Mutations in a nanobody directed at Pelagibacterium ClpS

The binder, a 120-residue nanobody, covered a surface of the Clp protease adapter protein ClpS where two helical stretches and their adjoining loops present aromatic, aliphatic and charged side chains. All structures and binding outcomes described here were predicted by computation, and none was measured.

Target sequence: MSDTSTKQRTQTKLKTARPKLHKVILINDDYTPREFVVKVLESVFRLAEPQAESIMMTAHQKGAAVIAVYTKEIAETKADEAIELSQQFGFPLMVTTEPEE

Starting nanobody: QVQLQESGGGLVQPGGSLRLSCAASGSISSINVMGWYRQTPGNQRELVATIASSGGTKYADSLKGRFTISRENAENTVYLQMNSLKPEDTAIYYCKYLGFSPSSQLEEYWGQGTQVTVSS

Computed backbone of the complex, before any changes:
């Protein structure tokens, strides 16, 4: 006689915390070309060209701009991807993350 | 699409020199990086040198200034000057192109490879 089911012991934690969302922030610099910044925003962050240009111009004008909001792990991965791509092209692009309030 | 044509490989004695070239054709983005990687049997391709369309260069530390990368942007061609060649430089040398499509997607292309053999 074969056993047709497998039982697992399952425990529900008494309390769970939702992951905090994190902003990914573009930091203005004087060396990375505007066209390249837009390409990063379109390719890494999947933004449409008008939105990418608006974010790039905001960073230029204000020193920084929010690109997008994700969970912590995704935000950090996206920031690292943007920085690594910029390094491959020889630019000093700065992208940071911080918790969203 | 981008096509890469490598040339300049061959057999050379230790201490000798070779110059590799790689010409890119097709839909070349204005912002791109081209370079050289090399591979020996059983190993992953390793960086040799890259040069951005903006002119910035990067080299593998182990080459200690023996290799020089340059480019001619008007012809989308990069060159690798290899001096003071050693037997450990024996490998297949691949050209690599990194750029953007017209829809701003990252694109990567590789050449077919050219053999460099350093042997007495």
């Amino acid at each position: 006689m074969s056993d047709t089911s497998t039982k697992q012991r399952t425990q529900t934690k008494l309390k769970t915390a939702r992951p905090k969302l994190h902003k990914v922030i573009l930091i203005n610099d004087d060396y990375t070309p505007r066209e390249f910044v837009v390409k990063v925003l379109e390719s890494v962050f999947r933004l449409a060209e008008p939105q990418a240009e608006s974010i790039m111009m905001t960073a230029h004008q204000k020193g920084a701009a929010v690109i997008a909001v994700y969970t912590k792990e995704i935000a950090e991965t996206k920031a690292d991807e943007a920085i690594e791509l910029s390094q491959q092209f020889g630019f000093p692009l700065m992208v940071t993350t911080e918790p969203e309030e | 699409q981008v096509q890469l044509q490598e040339s300049g490989g061959g057999l050379v004695q230790p201490g000798g020199s070779l110059r590799l070239s790689c010409a890119a054709s097709g839909s070349i983005s204005s912002i791109n990086v081209m370079g050289w990687y090399r591979q020996t049997p059983g190993n992953q391709r390793e960086l040799v040198a890259t040069i951005a369309s903006s002119g910035g260069t990067k080299y593998a530390d182990s080459l200690k200034g023996r290799f020089t990368i340059s480019r001619e942007n008007a012809e989308n061609t990069v060159y690798l000057q290899m001096n003071s060649l050693k037997p450990e430089d024996t490998a297949i040398y691949y050209c690599k192109y990194l750029g953007f499509s017209p829809s701003s997607q990252l694109e990567e292309y590789w050449g077919q490879g050219t053999q460099v053999t350093v042997s007495s």

Residues are numbered sequentially along each chain, without an antibody numbering scheme. Each round introduced a mutation into the running best, initially the starting nanobody. Mutations always refer to the binder, and ClpS residues are marked as the target's.

1. L106W replaced the binder's CDR3 Leu106, which rested against target Leu85 and Phe89. Computationally, the mutant bound less favorably than the running best. Tryptophan kept Leu85 and hydrogen-bonded to target Glu81, but left Phe89, while binder Ser54 lost target Phe91. Even with an added hydrogen bond from binder Lys96 to target Gln88, the bulky ring apparently fitted less well than leucine.

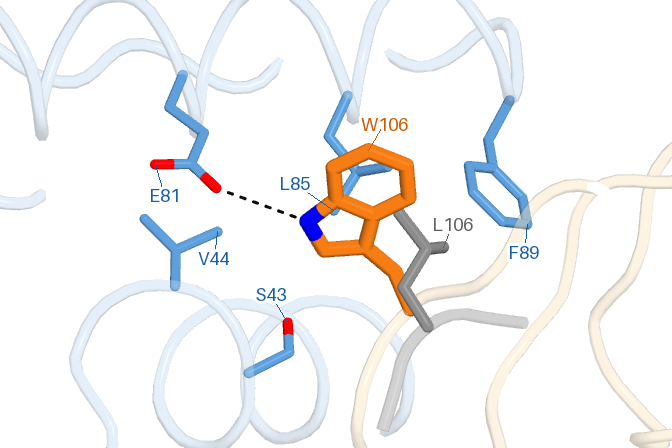
L106W beside target Glu81, Leu85 and Phe89, with the old side chain gray, the new one orange and target residues blue. The close-ups each come from a single predicted structure, whose polar contacts are dashed; only those that persist from model to model count as bonds in the text.

2. L106F put phenylalanine in place of the same leucine, next to target Leu85 and Phe89. With this mutation, predicted binding was poorer. Both contacts survived, but binder Ser54 again lost target Phe91, suggesting that a ring here disturbed the fit farther along the interface.

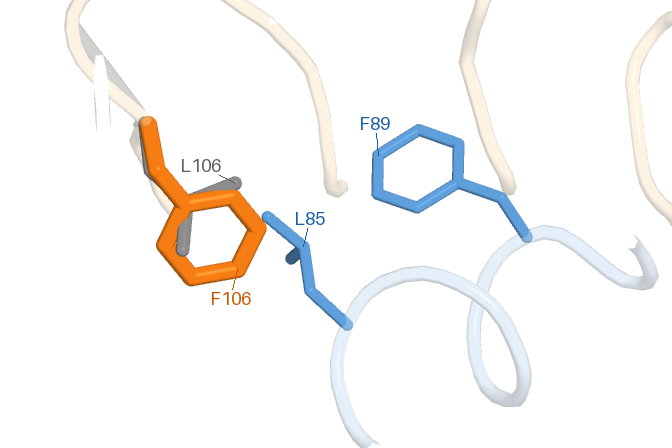
L106F with target Leu85 and Phe89.

3. T57A shortened the binder's CDR2 Thr57, which had no consistent contact with the target. The modelled complex appeared about as stable as the running best. Alanine made no steady contact either, so the position probably contributed little. Threonine was retained.

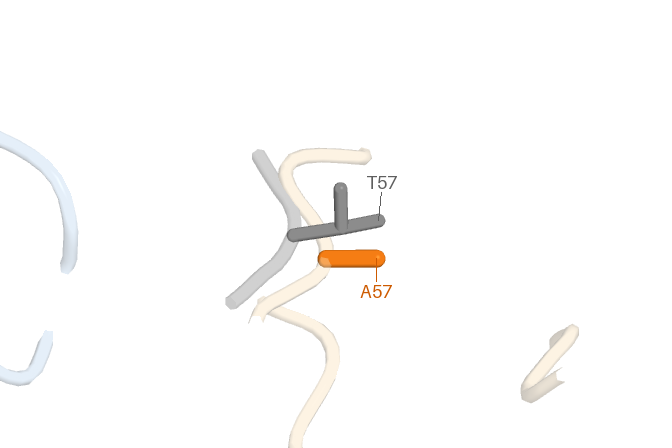
T57A, with no target residue close enough to be drawn.

4. S104N changed the binder's CDR3 Ser104, which hydrogen-bonded to target Lys39 and Glu42 and lay against the latter. Computationally, the mutant bound more favorably and became the running best. Asparagine kept both hydrogen bonds and also nestled against Lys39. In CDR2, binder Ala52 now met target Phe89, and binder Ser54 hydrogen-bonded to that residue's backbone. The longer amide, both donor and acceptor, plausibly suited the oppositely charged pair and helped seat the nanobody.

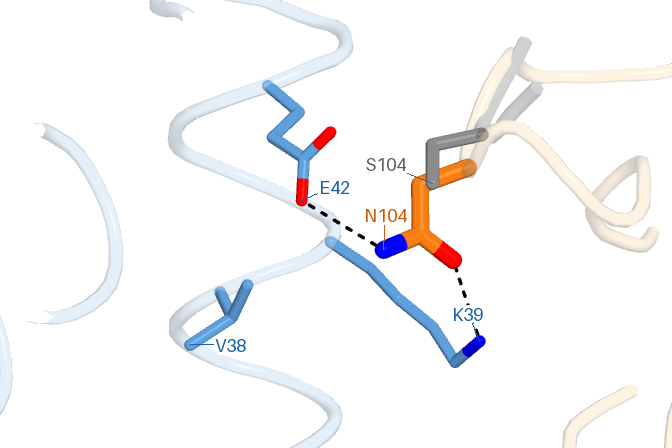
S104N with target Val38, Lys39 and Glu42.

5. F100E placed a charge at the binder's CDR3 Phe100, whose ring lay against target Phe36, Lys39 and Phe89. Predicted binding was far poorer, and the nanobody could not be placed reliably on the target. Removing the ring and putting a carboxylate between aromatic residues was probably costly, despite the nearby lysine.

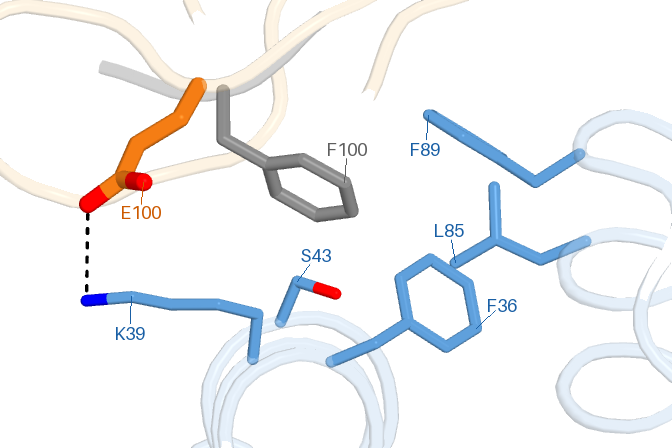
F100E with target Phe36, Lys39, Leu85 and Phe89.

6. L106F was tried again, now alongside binder Asn104, replacing the leucine that touched target Leu85 and Phe89. The modelled complex appeared much less stable than the running best. The local contacts persisted, but binder Ala52 and Ser54 lost their hold on target Phe89, and Ser54 also lost target Phe91. The larger penalty may reflect this background having more CDR2 contacts to lose.

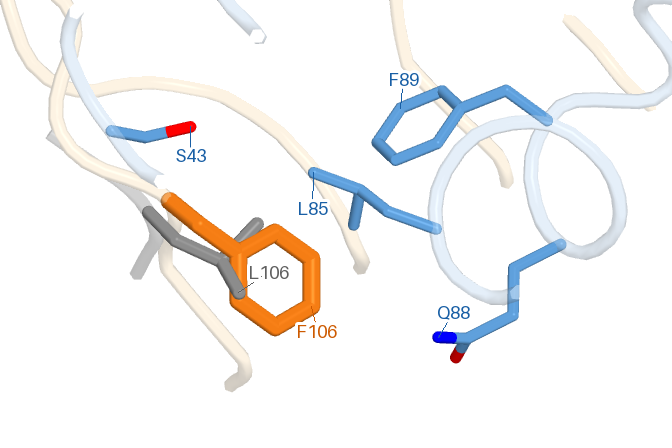
L106F with target Ser43, Leu85, Gln88 and Phe89.

7. F100Q substituted a neutral amide for the binder ring that contacted target Phe36, Lys39 and Phe89. Computationally, the mutant bound far less favorably than the running best. Again no dependable binding arrangement emerged, suggesting that charge alone had not explained the glutamate result and that the ring itself mattered.

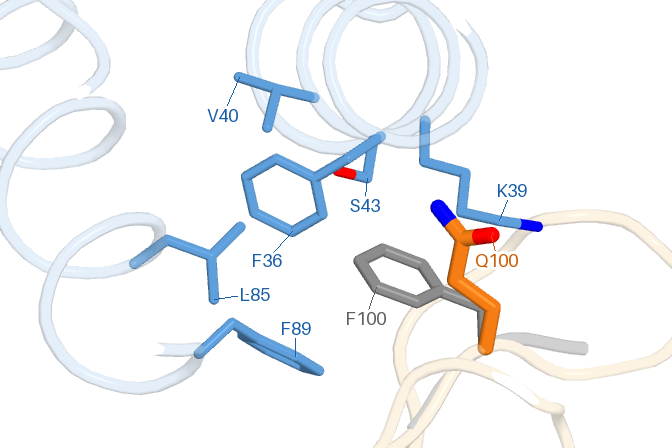
F100Q laid onto the earlier design's pose, with target Phe36, Lys39 and Phe89.

8. N32L altered the binder's CDR1 Asn32, which only grazed target Phe89. With this mutation, binding was expected to be far poorer. The nanobody adopted a different pose, with leucine against target Pro33, Glu35 and Phe36. These contacts accompanied a rearranged interface, but did not explain why leucine prompted the move.

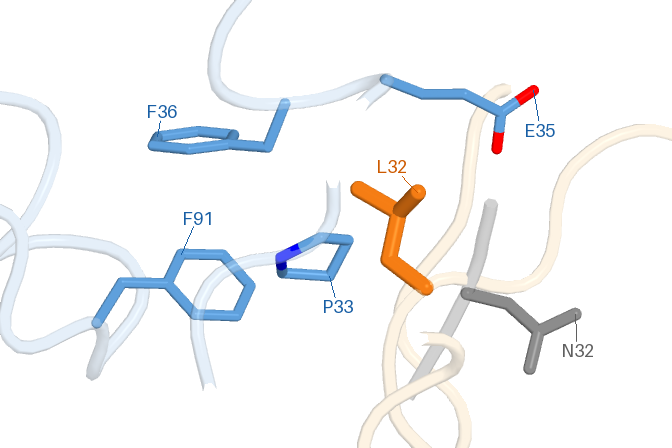
N32L with target Pro33, Glu35 and Phe36, the old binder laid onto the new pose.

9. Q105Y replaced the binder's CDR3 Gln105, which lightly touched target Glu42 and Ser43. The modelled complex appeared less stable than the running best. Tyrosine found no steady partner. Binder Ile31 gained target Lys39 and binder Phe100 gained target Ser43, but Ala52 and Ser54 of the binder lost their links to target Phe89, suggesting an unhelpful shift in seating.

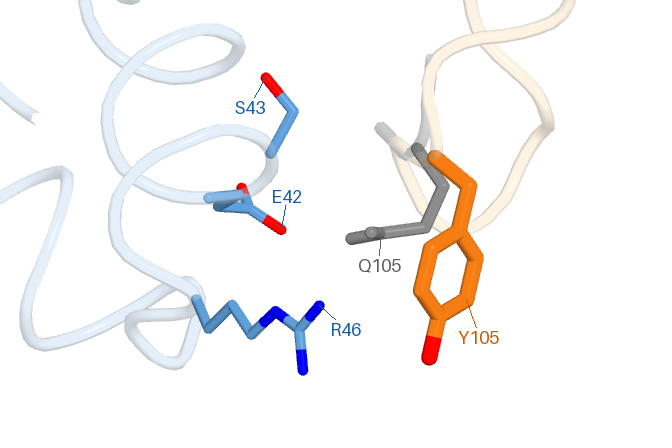
Q105Y with target Glu42, Ser43 and Arg46.

10. S54T added a methyl group to the binder's Ser54, which hydrogen-bonded to the backbone of target Phe89 and touched target Phe91. Computationally, the mutant bound less favorably than the running best. Threonine merely brushed both residues, without the hydrogen bond, and binder Ala52 lost Phe89. The branched side chain probably hindered close approach to the target backbone.

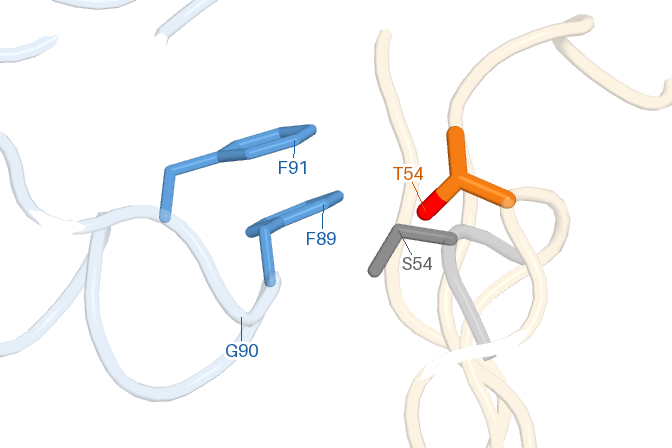
S54T with target Phe89, Gly90 and Phe91.

11. L98Y enlarged the binder's CDR3 Leu98, which lay against target Phe89. Predicted binding was comparable to that of the running best. Tyrosine kept Phe89 and reached target Leu85, while binder Leu106 gained target Ser43. The site seemed to have room for a ring without rewarding it, and leucine was retained.

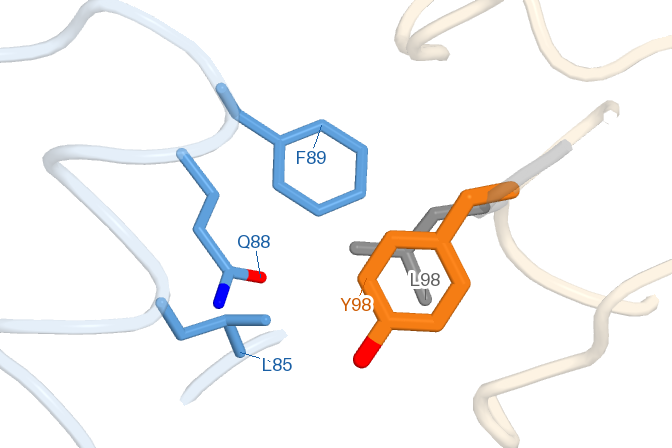
L98Y with target Leu85, Gln88 and Phe89.

12. S54P removed the hydroxyl from binder Ser54, the partner of target Phe91 and the target Phe89 backbone. The modelled complex appeared much less stable than the running best. Proline met target Pro33 instead. Binder Phe100 gained target Ser43 and Leu85, but binder Ala52 lost Phe89 and binder Asn104 no longer rested against target Lys39. Proline cannot donate a hydrogen bond and restricts the loop, either of which could have unseated CDR2.

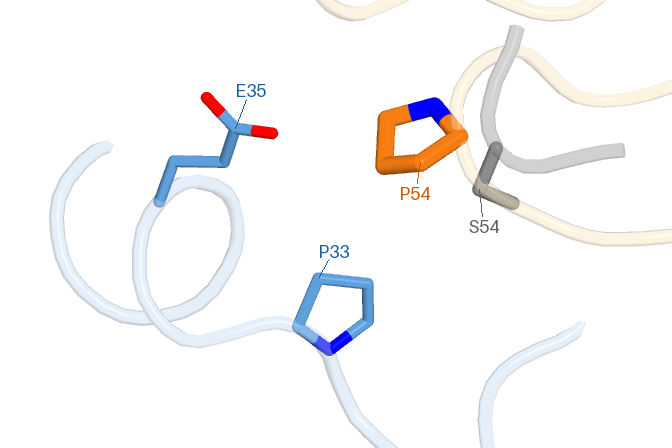
S54P with target Pro33 and Glu35, the old binder laid onto the new pose.

13. I31F exchanged the binder's CDR1 Ile31, which contacted target Glu35, Phe36 and Phe89. Computationally, the mutant bound more favorably and became the running best. Phenylalanine preserved those contacts and extended to target Pro33, Lys39 and Phe91. Its broad ring probably covered this largely nonpolar patch more fully.

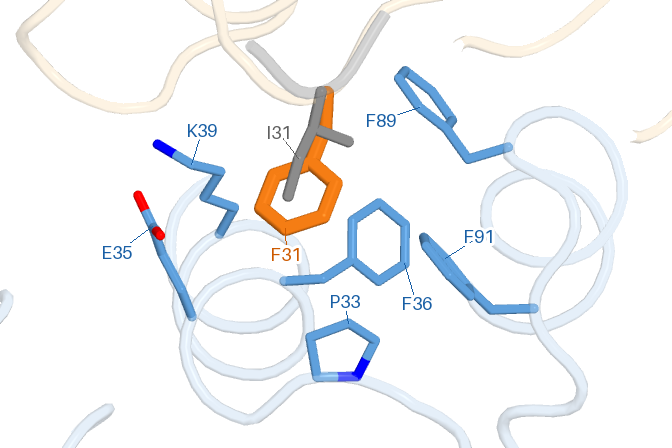
I31F with target Pro33, Glu35, Phe36, Lys39, Phe89 and Phe91.

14. S103I changed the binder's CDR3 Ser103, in marginal contact with target Glu42. With this mutation, binding was expected to be comparable. Isoleucine was equally peripheral and apparently found no nonpolar surface to cover. Serine was retained.

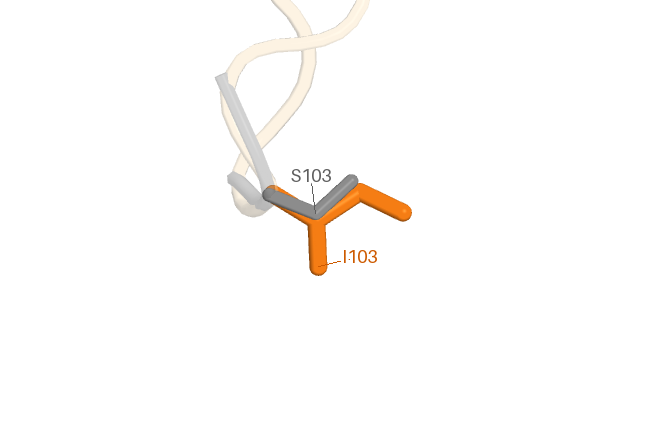
S103I, with no target residue close enough to be drawn.

15. F100W enlarged the binder ring lying against target Phe36, Lys39 and Phe89. The modelled complex appeared less stable than the running best. Tryptophan kept these partners, reached target Leu85 and hydrogen-bonded to target Ser43, but binder Asn104 lost its close fit against Lys39. An aromatic ring seemed to preserve the interface, although the extra bulk may have displaced its neighbor.

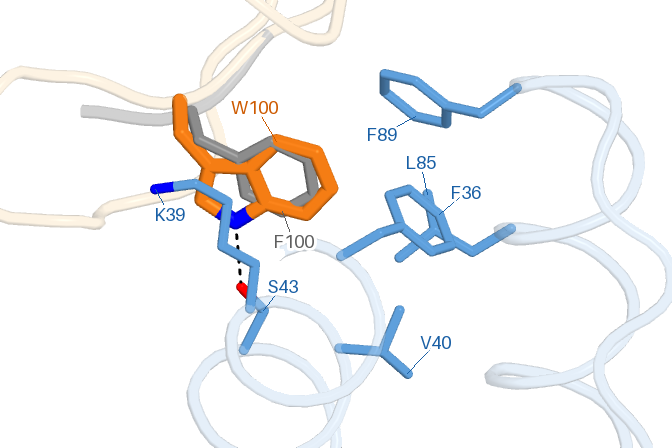
F100W with target Phe36, Lys39, Ser43, Leu85 and Phe89.

16. N32F introduced a ring at binder Asn32, which skimmed target Phe89. Computationally, the mutant bound comparably to the running best and was not carried forward. Phenylalanine also only skimmed Phe89. Size or hydrophobicity alone therefore seemed not to explain the leucine result, although that round had preceded I31F.

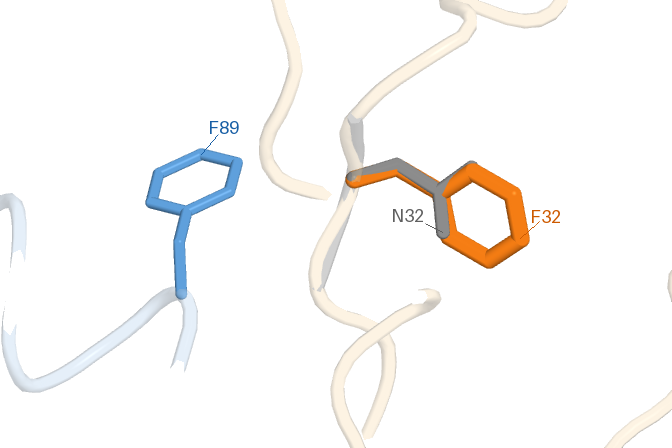
N32F with target Phe89.

17. A52H enlarged the binder's CDR2 Ala52, which sat against target Phe89. Predicted binding was far poorer. Histidine touched target Phe89 and Gly90 and hydrogen-bonded to the backbone of target Gln88, a residue that binder Leu98 also reached. However, binder Ser54 lost its hydrogen bond and its contact with target Phe91, and binder Asn104 no longer lay against target Lys39. The ring probably propped CDR2 away from the surface.

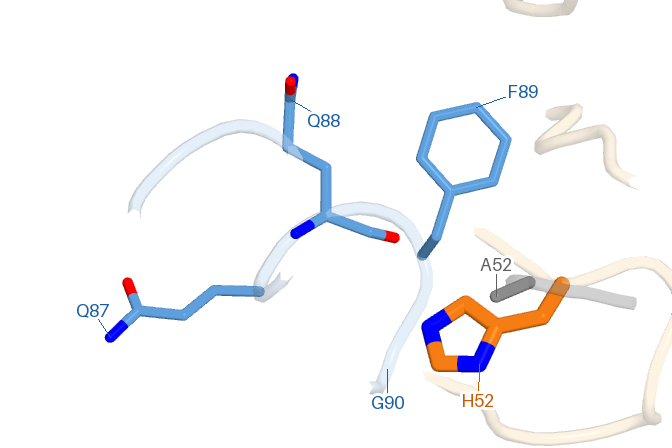
A52H with target Gln88, Phe89 and Gly90.

18. N32S shortened binder Asn32, at the fringe of target Phe89. The modelled complex appeared about as stable as the running best. Serine remained marginal, and a new hydrogen bond between binder Ser30 and target Glu35 brought no evident benefit, perhaps because it competed with water. Asparagine was retained.

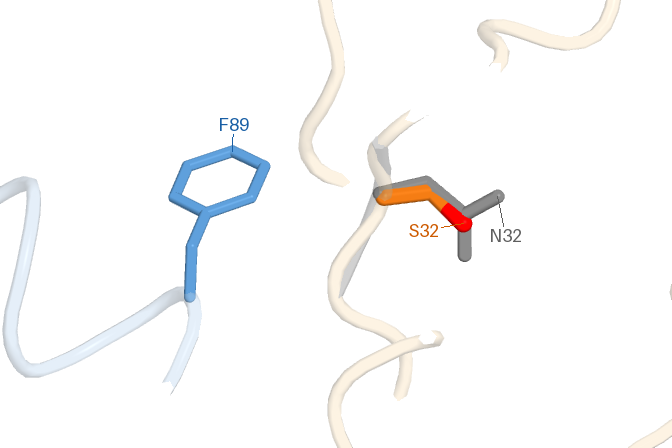
N32S with target Phe89.

19. F100M put a flexible nonpolar chain in place of binder Phe100, against target Phe36, Lys39 and Phe89. Computationally, the mutant bound far less favorably than the running best. Methionine kept only Lys39 and lost both aromatic partners, suggesting that the site needed a flat ring as well as hydrophobicity.

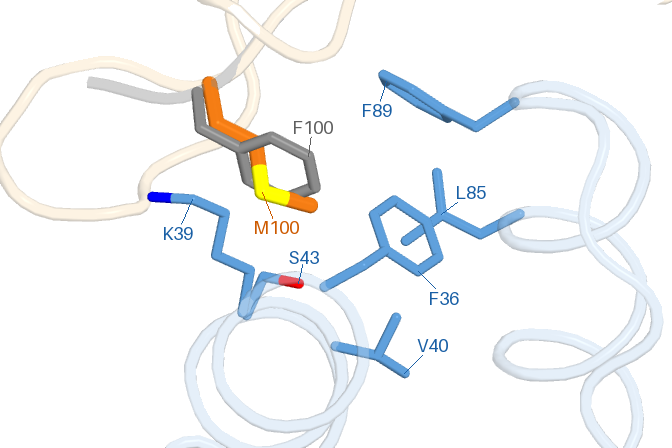
F100M with target Phe36, Lys39, Leu85 and Phe89.

The best design overall came from round 13 and carried I31F/S104N. It was predicted to bind far better than the starting nanobody, and its interface was modelled with confidence.

Final nanobody: QVQLQESGGGLVQPGGSLRLSCAASGSISSFNVMGWYRQTPGNQRELVATIASSGGTKYADSLKGRFTISRENAENTVYLQMNSLKPEDTAIYYCKYLGFSPSNQLEEYWGQGTQVTVSS

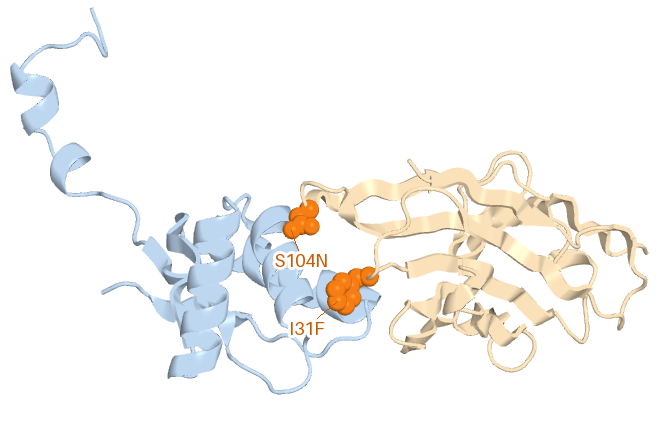
The final complex, with the target pale blue, the binder pale orange and the side chains that differ from the start as orange spheres.

The predictions favored a binder that surrounded target Phe89, using Phe31, Val33, Ala52, Leu98, Phe100 and Leu106. Phenylalanine was preferred at binder positions 31 and 100, where both rings also met target Phe36 and Lys39. Leucine suited binder position 106 beside target Leu85, while position 98 accepted leucine or tyrosine. Small CDR2 residues were favored, with alanine at 52 and serine at 54 to hydrogen-bond to the target Phe89 backbone. At the charged edge, binder Asn104 engaged target Lys39 and Glu42, and binder Gln105 hydrogen-bonded to the Glu42 backbone in the final model.

The changes tried at binder positions 57 and 103 made little predicted difference, as did serine or phenylalanine at 32. The predictions argued against leucine at 32, histidine at 52, threonine or proline at 54, tyrosine at 105, aromatic rings at 106 and every tested replacement of Phe100. They generally disfavored new contacts that came at the expense of the CDR2 hold on target Phe89 and Phe91.